Substitutions in a minibinder against a carboxymuconolactone decarboxylase-like protein

The target was the carboxymuconolactone decarboxylase-like domain-containing protein from Dehalococcoides.

Target sequence: MKKFPKRTYSNPIQFFSDIGFILKNRRKLKESRISGFPSAAFRERLMLAVTGVNACRFCTYAHTKMALESGLSQQEIKALLDGDFGNCPPGELNAVLYAQHWADTVAKPSADMKLKLEADYGAEKSGFIHLYLRLIRVGNLSGNTADKFLYYLSFGKMGLDR

Starting binder sequence: RRRFLRFFRRFFRFYRRFRREHRHRHDGHYSEYDRQAREVSGDFVPDEDDYLPLAFQYFLYEFLQ

Predicted starting complex, target first:
């Protein structure tokens, strides 16, 4: 039986650490919403860029609906999931590229890319962006972890491409 | 911690409601966005085995409030 191919939480400490981080920063998430940054559409572009890297089928379904409700087209959503950012608003492109990099490095971005994000948005807005990246990471990895259990419990018959 | 218990208690309340609402969709009351989401996700049609992890995705977003 082949190894489950998608990123998952390798141990429960990682999962609870991410949840704890989000809960500790719940006030900052409220501040983000009140400030209007990121916009709903911008947030979903960030989340779809991360989801395109981690390939979570539950997140793809849920965030496609949320992105459509925020005004994105089906074609734009598919492009984001495929890592094609050619149609991103110019003011969002660097953050969407950062989100992809952040996901590729498993939440351990290079210092250069972190500094570039902070130069573009400032510390406060970059902090908001990181919270949403952590949130979608929880969604992606928890969904893939659920599929991993289903995959191995079914001897490879379930948990992939249903 | 009490924050974790509150978080997961809220999630399971949300999940029970989510499951109830989706279980009885036998006449095709899907939105146009549901159709598009299915197409984008490779024709993934959520069933009962998918409701827990799927509800969690929506709950994470709802929890932002």
């Amino acid at each position: 039986m082949k190894k489950f191919p998608k990123r998952t939480y390798s141990n429960p400490i990682q999962f609870f650490s991410d949840i704890g981080f989000i809960l500790k920063n719940r006030r900052k998430l409220k501040e983000s919403r009140i400030s209007g940054f990121p916009s709903a559409a911008f947030r979903e572009r960030l989340m779809l860029a991360v989801t395109g890297v981690n390939a979570c089928r539950f997140c793809t379904y849920a965030h496609t609906k949320m992105a459509l409700e925020s005004g994105l087209s089906q074609q734009e959503i598919k492009a984001l999931l495929d890592g094609d950012f050619g149609n991103c608003p110019p003011g969002e492109l660097n953050a969407v590229l950062y989100a992809q990099h952040w996901a590729d490095t498993v939440a351990k971005p290079s210092a250069d890319m972190k500094l570039k994000l902070e130069a573009d948005y400032g510390a406060e807005k970059s902090g908001f962006i990181h919270l949403y990246l952590r949130l979608i990471r929880v969604g992606n990895l928890s969904g893939n972890t659920a599929d991993k259990f289903l995959y191995y419990l079914s001897f490879g018959k379930m948990g992939l491409d249903r | 911690r009490r924050r974790f218990l509150r978080f997961f208690r809220r999630f399971f309340r949300f999940y029970r409601r989510f499951r109830r609402e989706h279980r009885h969709r036998h006449d095709g009351h899907y939105s146009e966005y549901d159709r598009q989401a299915r197409e984008v996700s490779g024709d993934f049609v959520p069933d009962e085995d998918d409701y827990l992890p799927l509800a969690f995705q929506y709950f994470l977003y709802e929890f932002l409030q």

All structures and binding effects here were computed rather than measured, and they may be mistaken.

The first trial made the substitution Leu54Arg in the binder's third helix, where the leucine lay against target Phe58 and Tyr61. It came out far behind the starting design in the prediction. The arginine only grazed Phe58, and binder Asp50 lost its salt bridge to target Arg57. A long, charged side chain was probably a poor cover for these aromatic rings.

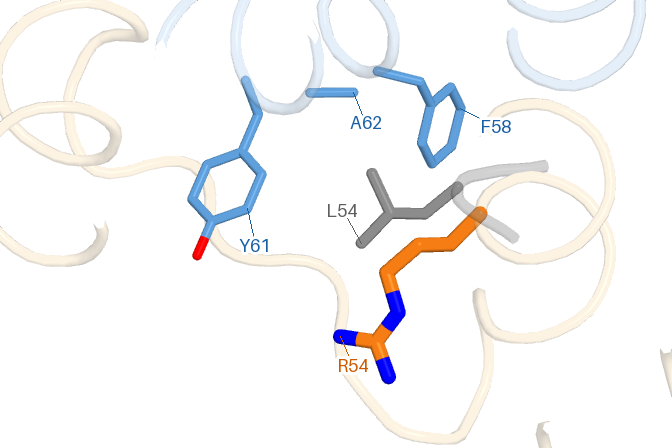
Binder Leu54Arg beside target Phe58, Tyr61 and Ala62, with the old side chain gray, the new one orange and target residues blue. Only one of the repeated predictions is pictured each time, with dashes for its possible hydrogen bonds; only those that persist from model to model count as bonds in the text.

Trial 2 tested Gln36Asn, shortening a side chain in the second helix that touched target Leu68 and Gln74. This was predicted to weaken binding. Asparagine kept both neighbors, and binder Tyr33 even gained a contact with target Lys65, so the contacts did not explain the loss.

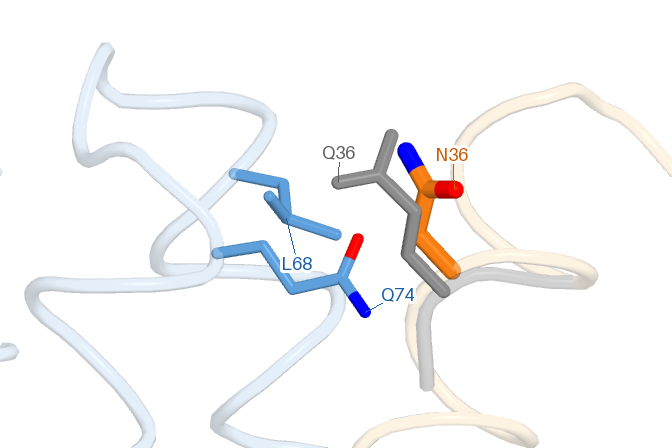
Binder Gln36Asn with target Leu68 and Gln74.

Trial 3 paired Leu54Arg with Leu64Ile, in the binder's tail. Leu54 had covered target Phe58 and Tyr61, and Leu64 had met target Leu29, Tyr132 and Leu135. The pair came out behind, though by less than Leu54Arg alone. Isoleucine gave up Tyr132, the arginine now rested on Phe58, and binder Tyr51 gained a hydrogen bond to target Asp147. That rearrangement may have softened the penalty, but the salt bridge from binder Asp50 to target Arg57 was again missing.

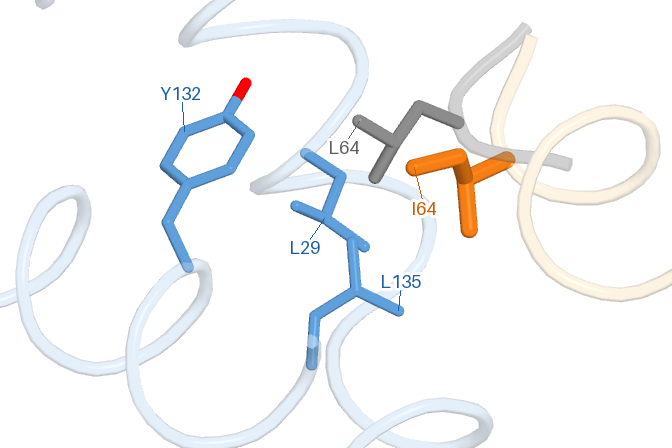
Binder Leu64Ile with target Leu29, Tyr132 and Leu135.

In trial 4, Asp49Trp replaced a third-helix residue that only brushed target Met158. Predicted binding was essentially unchanged. The tryptophan settled against target Leu150 and Met158, while binder Pro46 left target Tyr61 and binder Asp50 came close to the likewise negative target Asp147. These shifts may have canceled any benefit from the added hydrophobic contact.

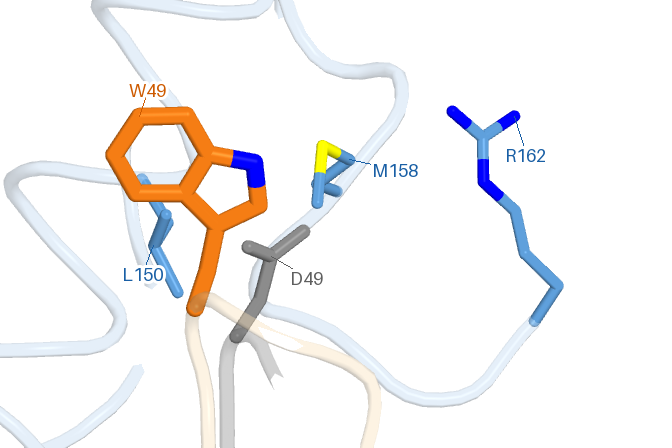
Binder Asp49Trp with target Leu150, Met158 and Arg162.

Trial 5 combined Gln36His and Phe44Thr. The glutamine had touched target Leu68 and Gln74, and the phenylalanine, in the loop before the third helix, had lain across target Arg57, Phe58 and Tyr61. By the model, this design was less likely to bind. Histidine kept only Leu68, and threonine only Arg57. Lost aromatic packing was a plausible cause, but position 36 had already proved sensitive, and either substitution could have contributed.

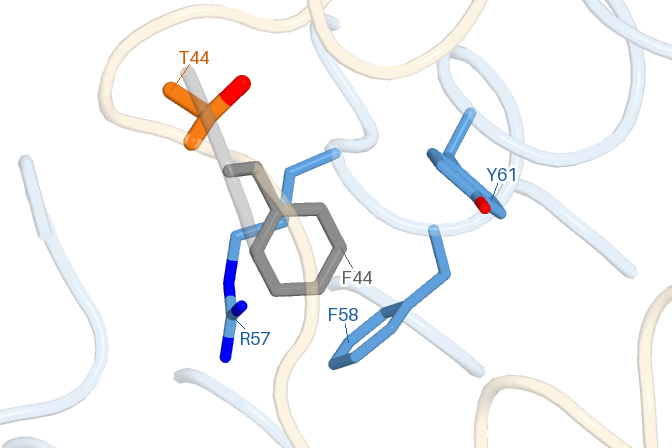
Binder Phe44Thr with target Arg57, Phe58 and Tyr61.

Trial 6, Phe56Ile, removed a third-helix ring that contacted target Phe15, Val138 and Ser142. The design came out about level in the prediction. Isoleucine made only glancing contact with Ser142, and binder Gln57 picked up target Ala62. The ring apparently mattered less than its packing suggested.

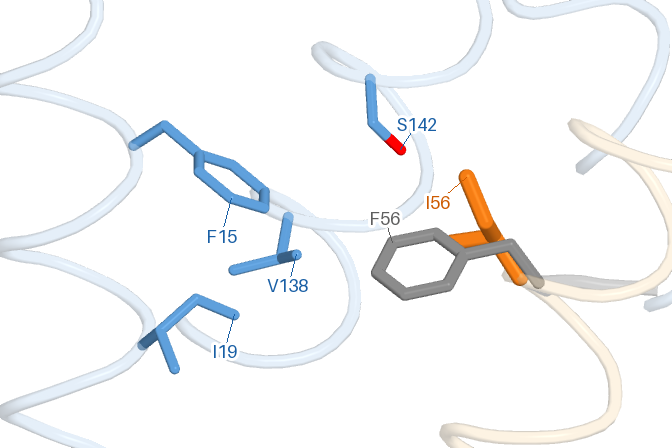
Binder Phe56Ile with target Phe15, Ile19, Val138 and Ser142.

In the binder's first helix, Phe4 spread over target Phe16, Ile19, Gly20 and Leu23, and trial 7 made Phe4Leu. This was expected neither to help nor to hurt. Leucine reached only Ile19, but binder Phe7 and Phe8 still covered much of this hydrophobic patch, which may have been enough.

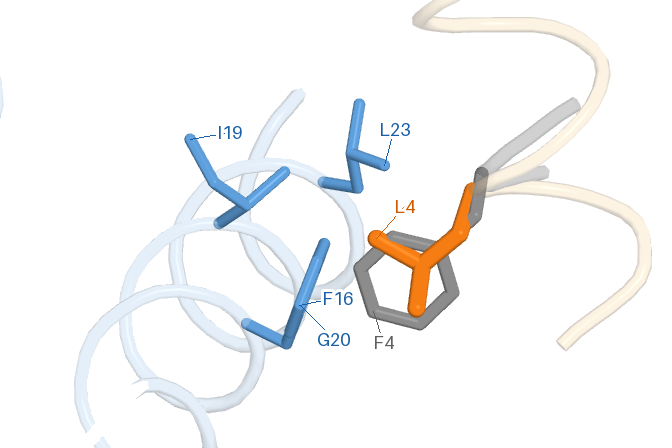
Binder Phe4Leu with target Phe16, Ile19, Gly20 and Leu23.

Trial 8 reversed a charge in the second helix with Asp34Arg. The aspartate had formed a salt bridge with target Lys65 and a hydrogen bond with target Tyr61. The substitution was predicted to weaken binding. Both interactions disappeared, leaving the arginine in marginal contact with Tyr61. The likely reason was that a positive group had replaced the lysine's negative partner.

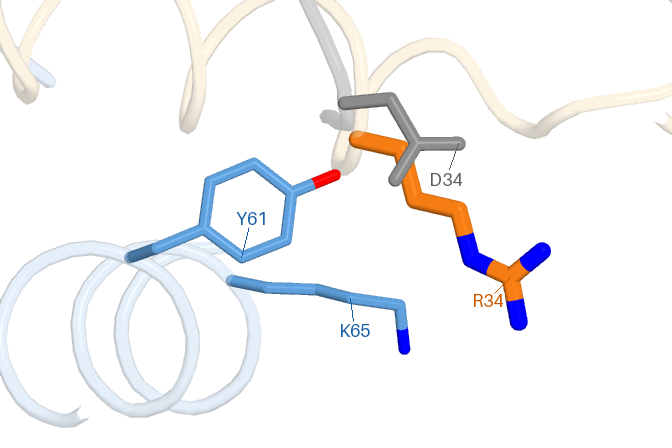
Binder Asp34Arg with target Tyr61 and Lys65.

Trial 9 brought together Phe56Tyr, at the ring facing target Phe15, Val138 and Ser142, and Leu64Val, at the leucine facing target Leu29, Tyr132 and Leu135. The model made this design far less likely to bind. The binder shifted on the target: tyrosine met target Phe58 and Gly139 and hydrogen-bonded to target His63, valine moved to target Arg43, and binder Phe4 lost most of its packing. The new hydroxyl's need for a partner may have encouraged the shift, although neither substitution was tested alone.

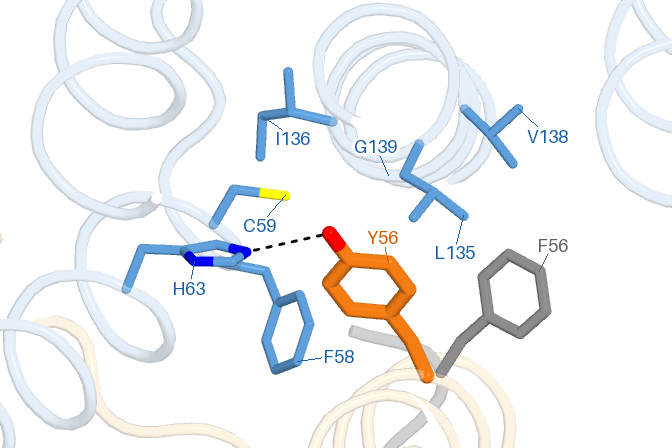
Binder Phe56Tyr with target residues including Phe58, His63, Val138 and Gly139.

Trial 10 made Phe56Met, again replacing the ring against target Phe15, Val138 and Ser142. Predicted binding stayed about the same, and the starting design remained the running best. Like isoleucine, methionine merely skimmed Ser142, while binder Gln57 gained target Ala62. The position seemed to accept nonpolar side chains of quite different shapes.

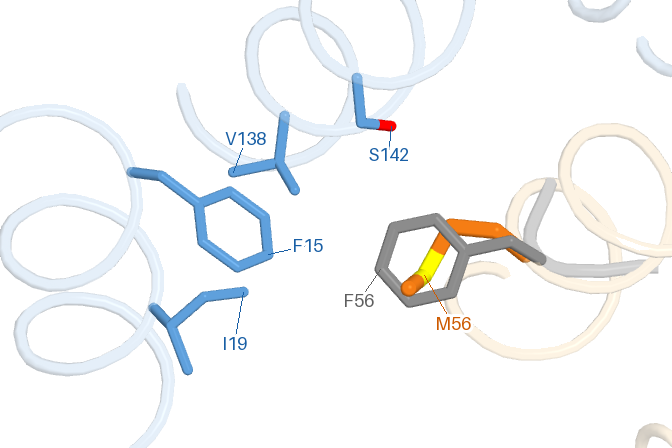
Binder Phe56Met with target Phe15, Ile19, Val138 and Ser142.

Trial 11 joined Asp43Gly to Leu64Pro. Asp43, in the loop after the second helix, had no lasting contact with the target, while Leu64 touched target Leu29, Tyr132 and Leu135. The pair came out ahead in the prediction and was carried forward as the running best. Glycine made no consistent contact either, and proline kept only Leu29, so direct packing did not account for the gain. Glycine might have eased a turn, or proline stiffened the tail, but their effects could not be separated.

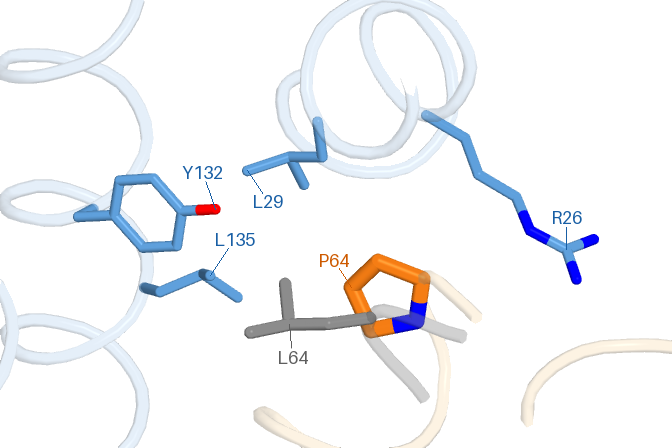
Binder Leu64Pro with target Arg26, Leu29, Tyr132 and Leu135.

On this background, trial 12 made Ser41Ala in the second helix, where the serine lightly touched target Thr60 and Tyr61. The prediction hardly moved. Alanine sat against Thr60, suggesting that a small side chain could serve here without a hydroxyl.

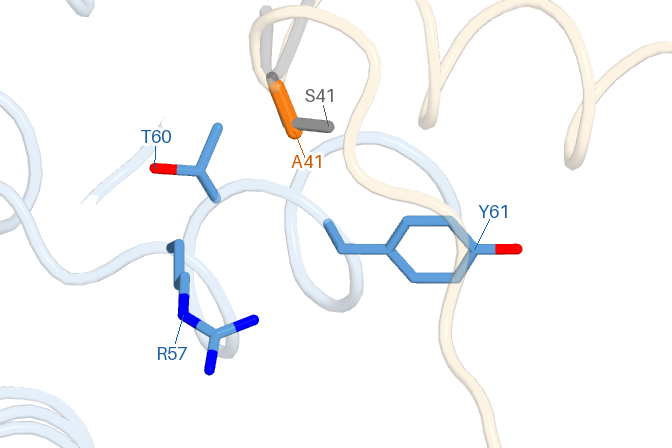
Binder Ser41Ala with target Arg57, Thr60 and Tyr61.

Trial 13 tested Tyr33Phe with Pro46Phe. The tyrosine, in the second helix, had rested on target Leu68 and Glu69, and the loop proline on target Tyr61. Together the substitutions were expected to hurt. Binder Phe33 kept the tyrosine's neighbors, whereas Phe46 took up target Phe58 and Tyr61 and binder Phe44 lost both. Competition between the loop's rings was a reasonable explanation, though the missing hydroxyl at position 33 could also have counted.

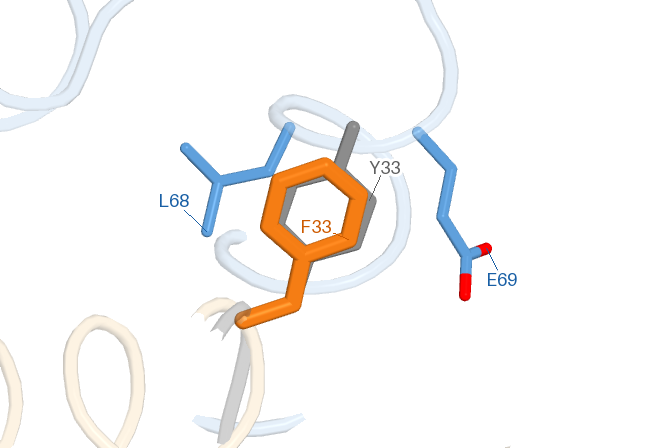
Binder Tyr33Phe with target Leu68 and Glu69.

Trial 14 made Tyr61Ser near the end of the binder's third helix. In the running best, this tyrosine leaned on target Arg43 and Met66 and hydrogen-bonded to Arg43. The substitution was predicted to strengthen binding, and it joined Asp43Gly and Leu64Pro in the running best. Serine retained Met66, and its backbone formed a hydrogen bond with target Arg33. Binder Phe63 also gained target Ile22 and Leu29, and binder Gln57 gained target Ala62. Removing the bulky ring probably let the helix end and tail seat more closely.

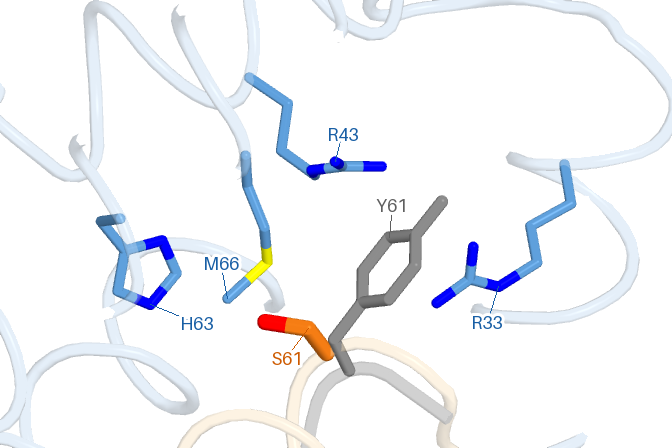
Binder Tyr61Ser with target Arg33, Arg43, His63 and Met66.

In trial 15, Asp34Trp replaced the partner of target Lys65 and Tyr61, and Ser41Glu enlarged the residue against target Thr60. The design fell far behind the running best in the prediction. Tryptophan touched Tyr61 and Lys65 but supplied neither the hydrogen bond nor the salt bridge, and glutamate reached target Arg57 and Thr60 without forming a salt bridge. Losing the acid at position 34 probably hurt, and a larger, charged residue at 41 may have added to the cost.

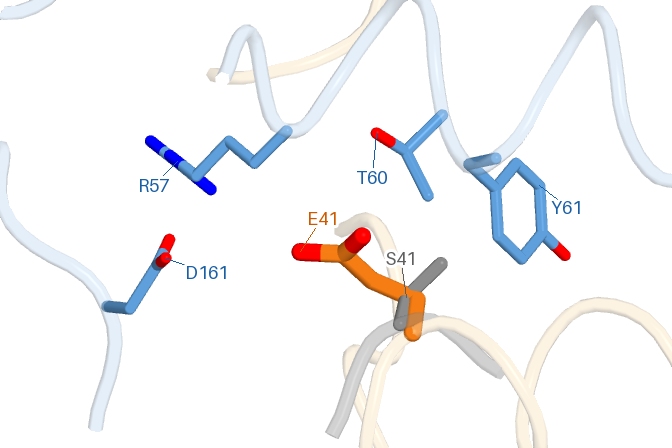
Binder Ser41Glu with target Arg57, Thr60, Tyr61 and Asp161.

Trial 16 lengthened two acids through Asp34Glu and Asp47Glu. Asp34 bonded to target Lys65 and Tyr61, while loop residue Asp47 had no persistent target contact in the running best. The result was about even, by the model. Glu47 stayed free, and Glu34 lay against Lys65 without the salt bridge or the hydrogen bond. A negative charge near the lysine therefore seemed more important than those exact bonds, although a new hydrogen bond from binder Ser41 to the backbone of target Tyr61 may have compensated.

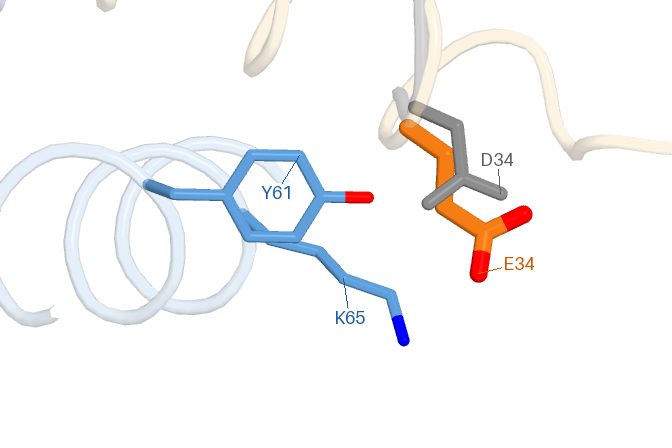
Binder Asp34Glu with target Tyr61 and Lys65.

Trial 17 combined Ser41Ala, next to target Thr60, with Gln65Asn at the binder's C terminus, which had no settled contact. No clear change in binding was predicted. Alanine touched target Thr60 and Tyr61, and asparagine just reached target Arg33. The serine's hydroxyl again appeared dispensable.

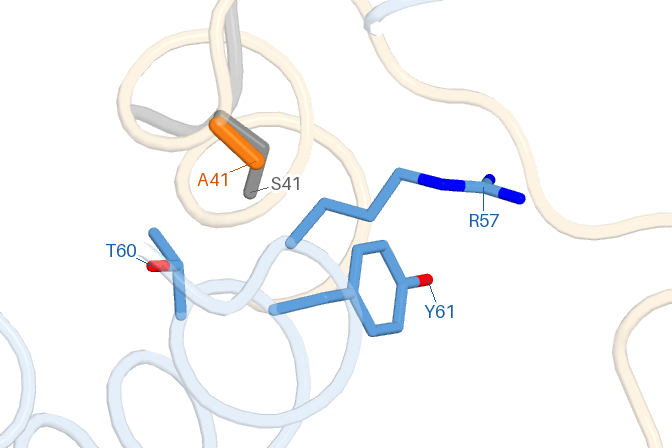
Binder Ser41Ala alongside target Arg57, Thr60 and Tyr61.

Trial 18 made Arg38Ala and Leu54Val. The arginine, in the second helix, scarcely reached target Tyr61, and the leucine covered target Phe58 and Tyr61. The pair finished roughly level with the running best in the prediction. Alanine remained at the edge of Tyr61, and valine kept Phe58 alone. Set beside Leu54Arg, this suggested that nonpolar character at position 54 counted for more than reaching both rings.

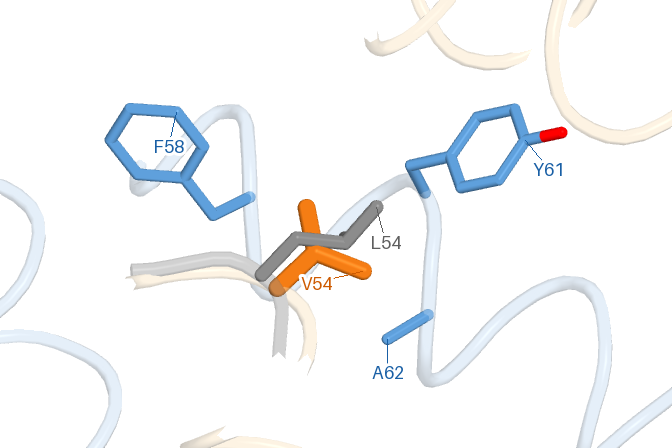
Binder Leu54Val with target Phe58, Tyr61 and Ala62.

Trial 19 paired Asp34Leu, at the acid bonded to target Lys65 and Tyr61, with Gly43Tyr, at a loop residue that faintly touched target Arg162. These were expected to hurt binding. Leucine lay against Tyr61 and Lys65 without the polar bonds, and the new tyrosine found no stable partner. The result fitted a preference for an acid at position 34, although losing the flexible glycine could have mattered too.

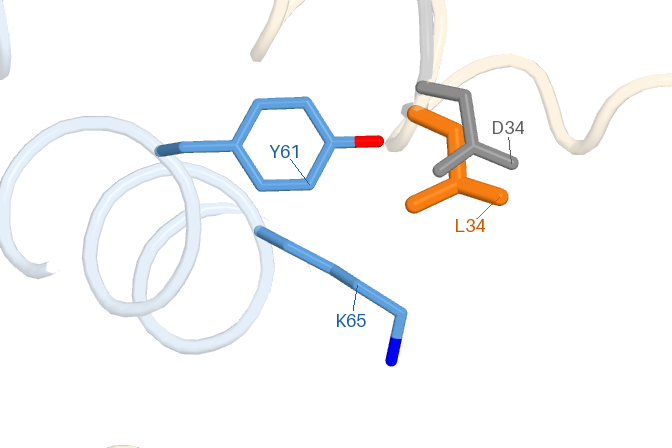
Binder Asp34Leu with target Tyr61 and Lys65.

The best design overall came from trial 14 and carried Asp43Gly, Tyr61Ser and Leu64Pro. It came out far ahead of the starting design in the prediction, with a confidently modelled interface.

Final binder sequence: RRRFLRFFRRFFRFYRRFRREHRHRHDGHYSEYDRQAREVSGGFVPDEDDYLPLAFQYFLSEFPQ

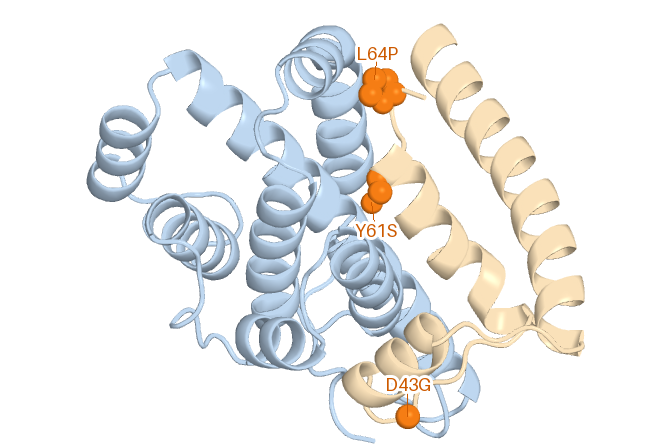
The final complex, with the target pale blue, the binder pale orange and the substitutions Asp43Gly, Tyr61Ser and Leu64Pro marked by orange spheres.

Taken together, the predictions favored nonpolar cover for target Phe58 and Tyr61, supplied by binder Phe44, Pro46, Pro53 and Leu54, with valine tolerated at 54. Around this patch they favored an acid at binder position 34 facing target Lys65, glutamine at 36, and a small residue such as serine or alanine at 41. The best design also had salt bridges from binder Asp50 and Glu39 to target Arg57 and Lys78, respectively, and a hydrogen bond from binder Gln57 to the backbone of target Gly139, though these positions were never varied. Binder Phe4, Phe7, Phe8 and Phe56 covered a further hydrophobic surface, where leucine was accepted at 4, and isoleucine or methionine at 56.

Near the binder's C terminus, the predictions favored serine over tyrosine at 61, with Phe63 seated against target Ile22, Leu23 and Leu29. They also favored Gly43 and Pro64, as a pair. They argued against arginine at binder positions 34 or 54, against asparagine at 36 and, less certainly because the substitutions came in pairs, against tyrosine at 56, glutamate at 41, an uncharged residue at 34, or anything that took the ring of binder Phe44 off the target's aromatic patch.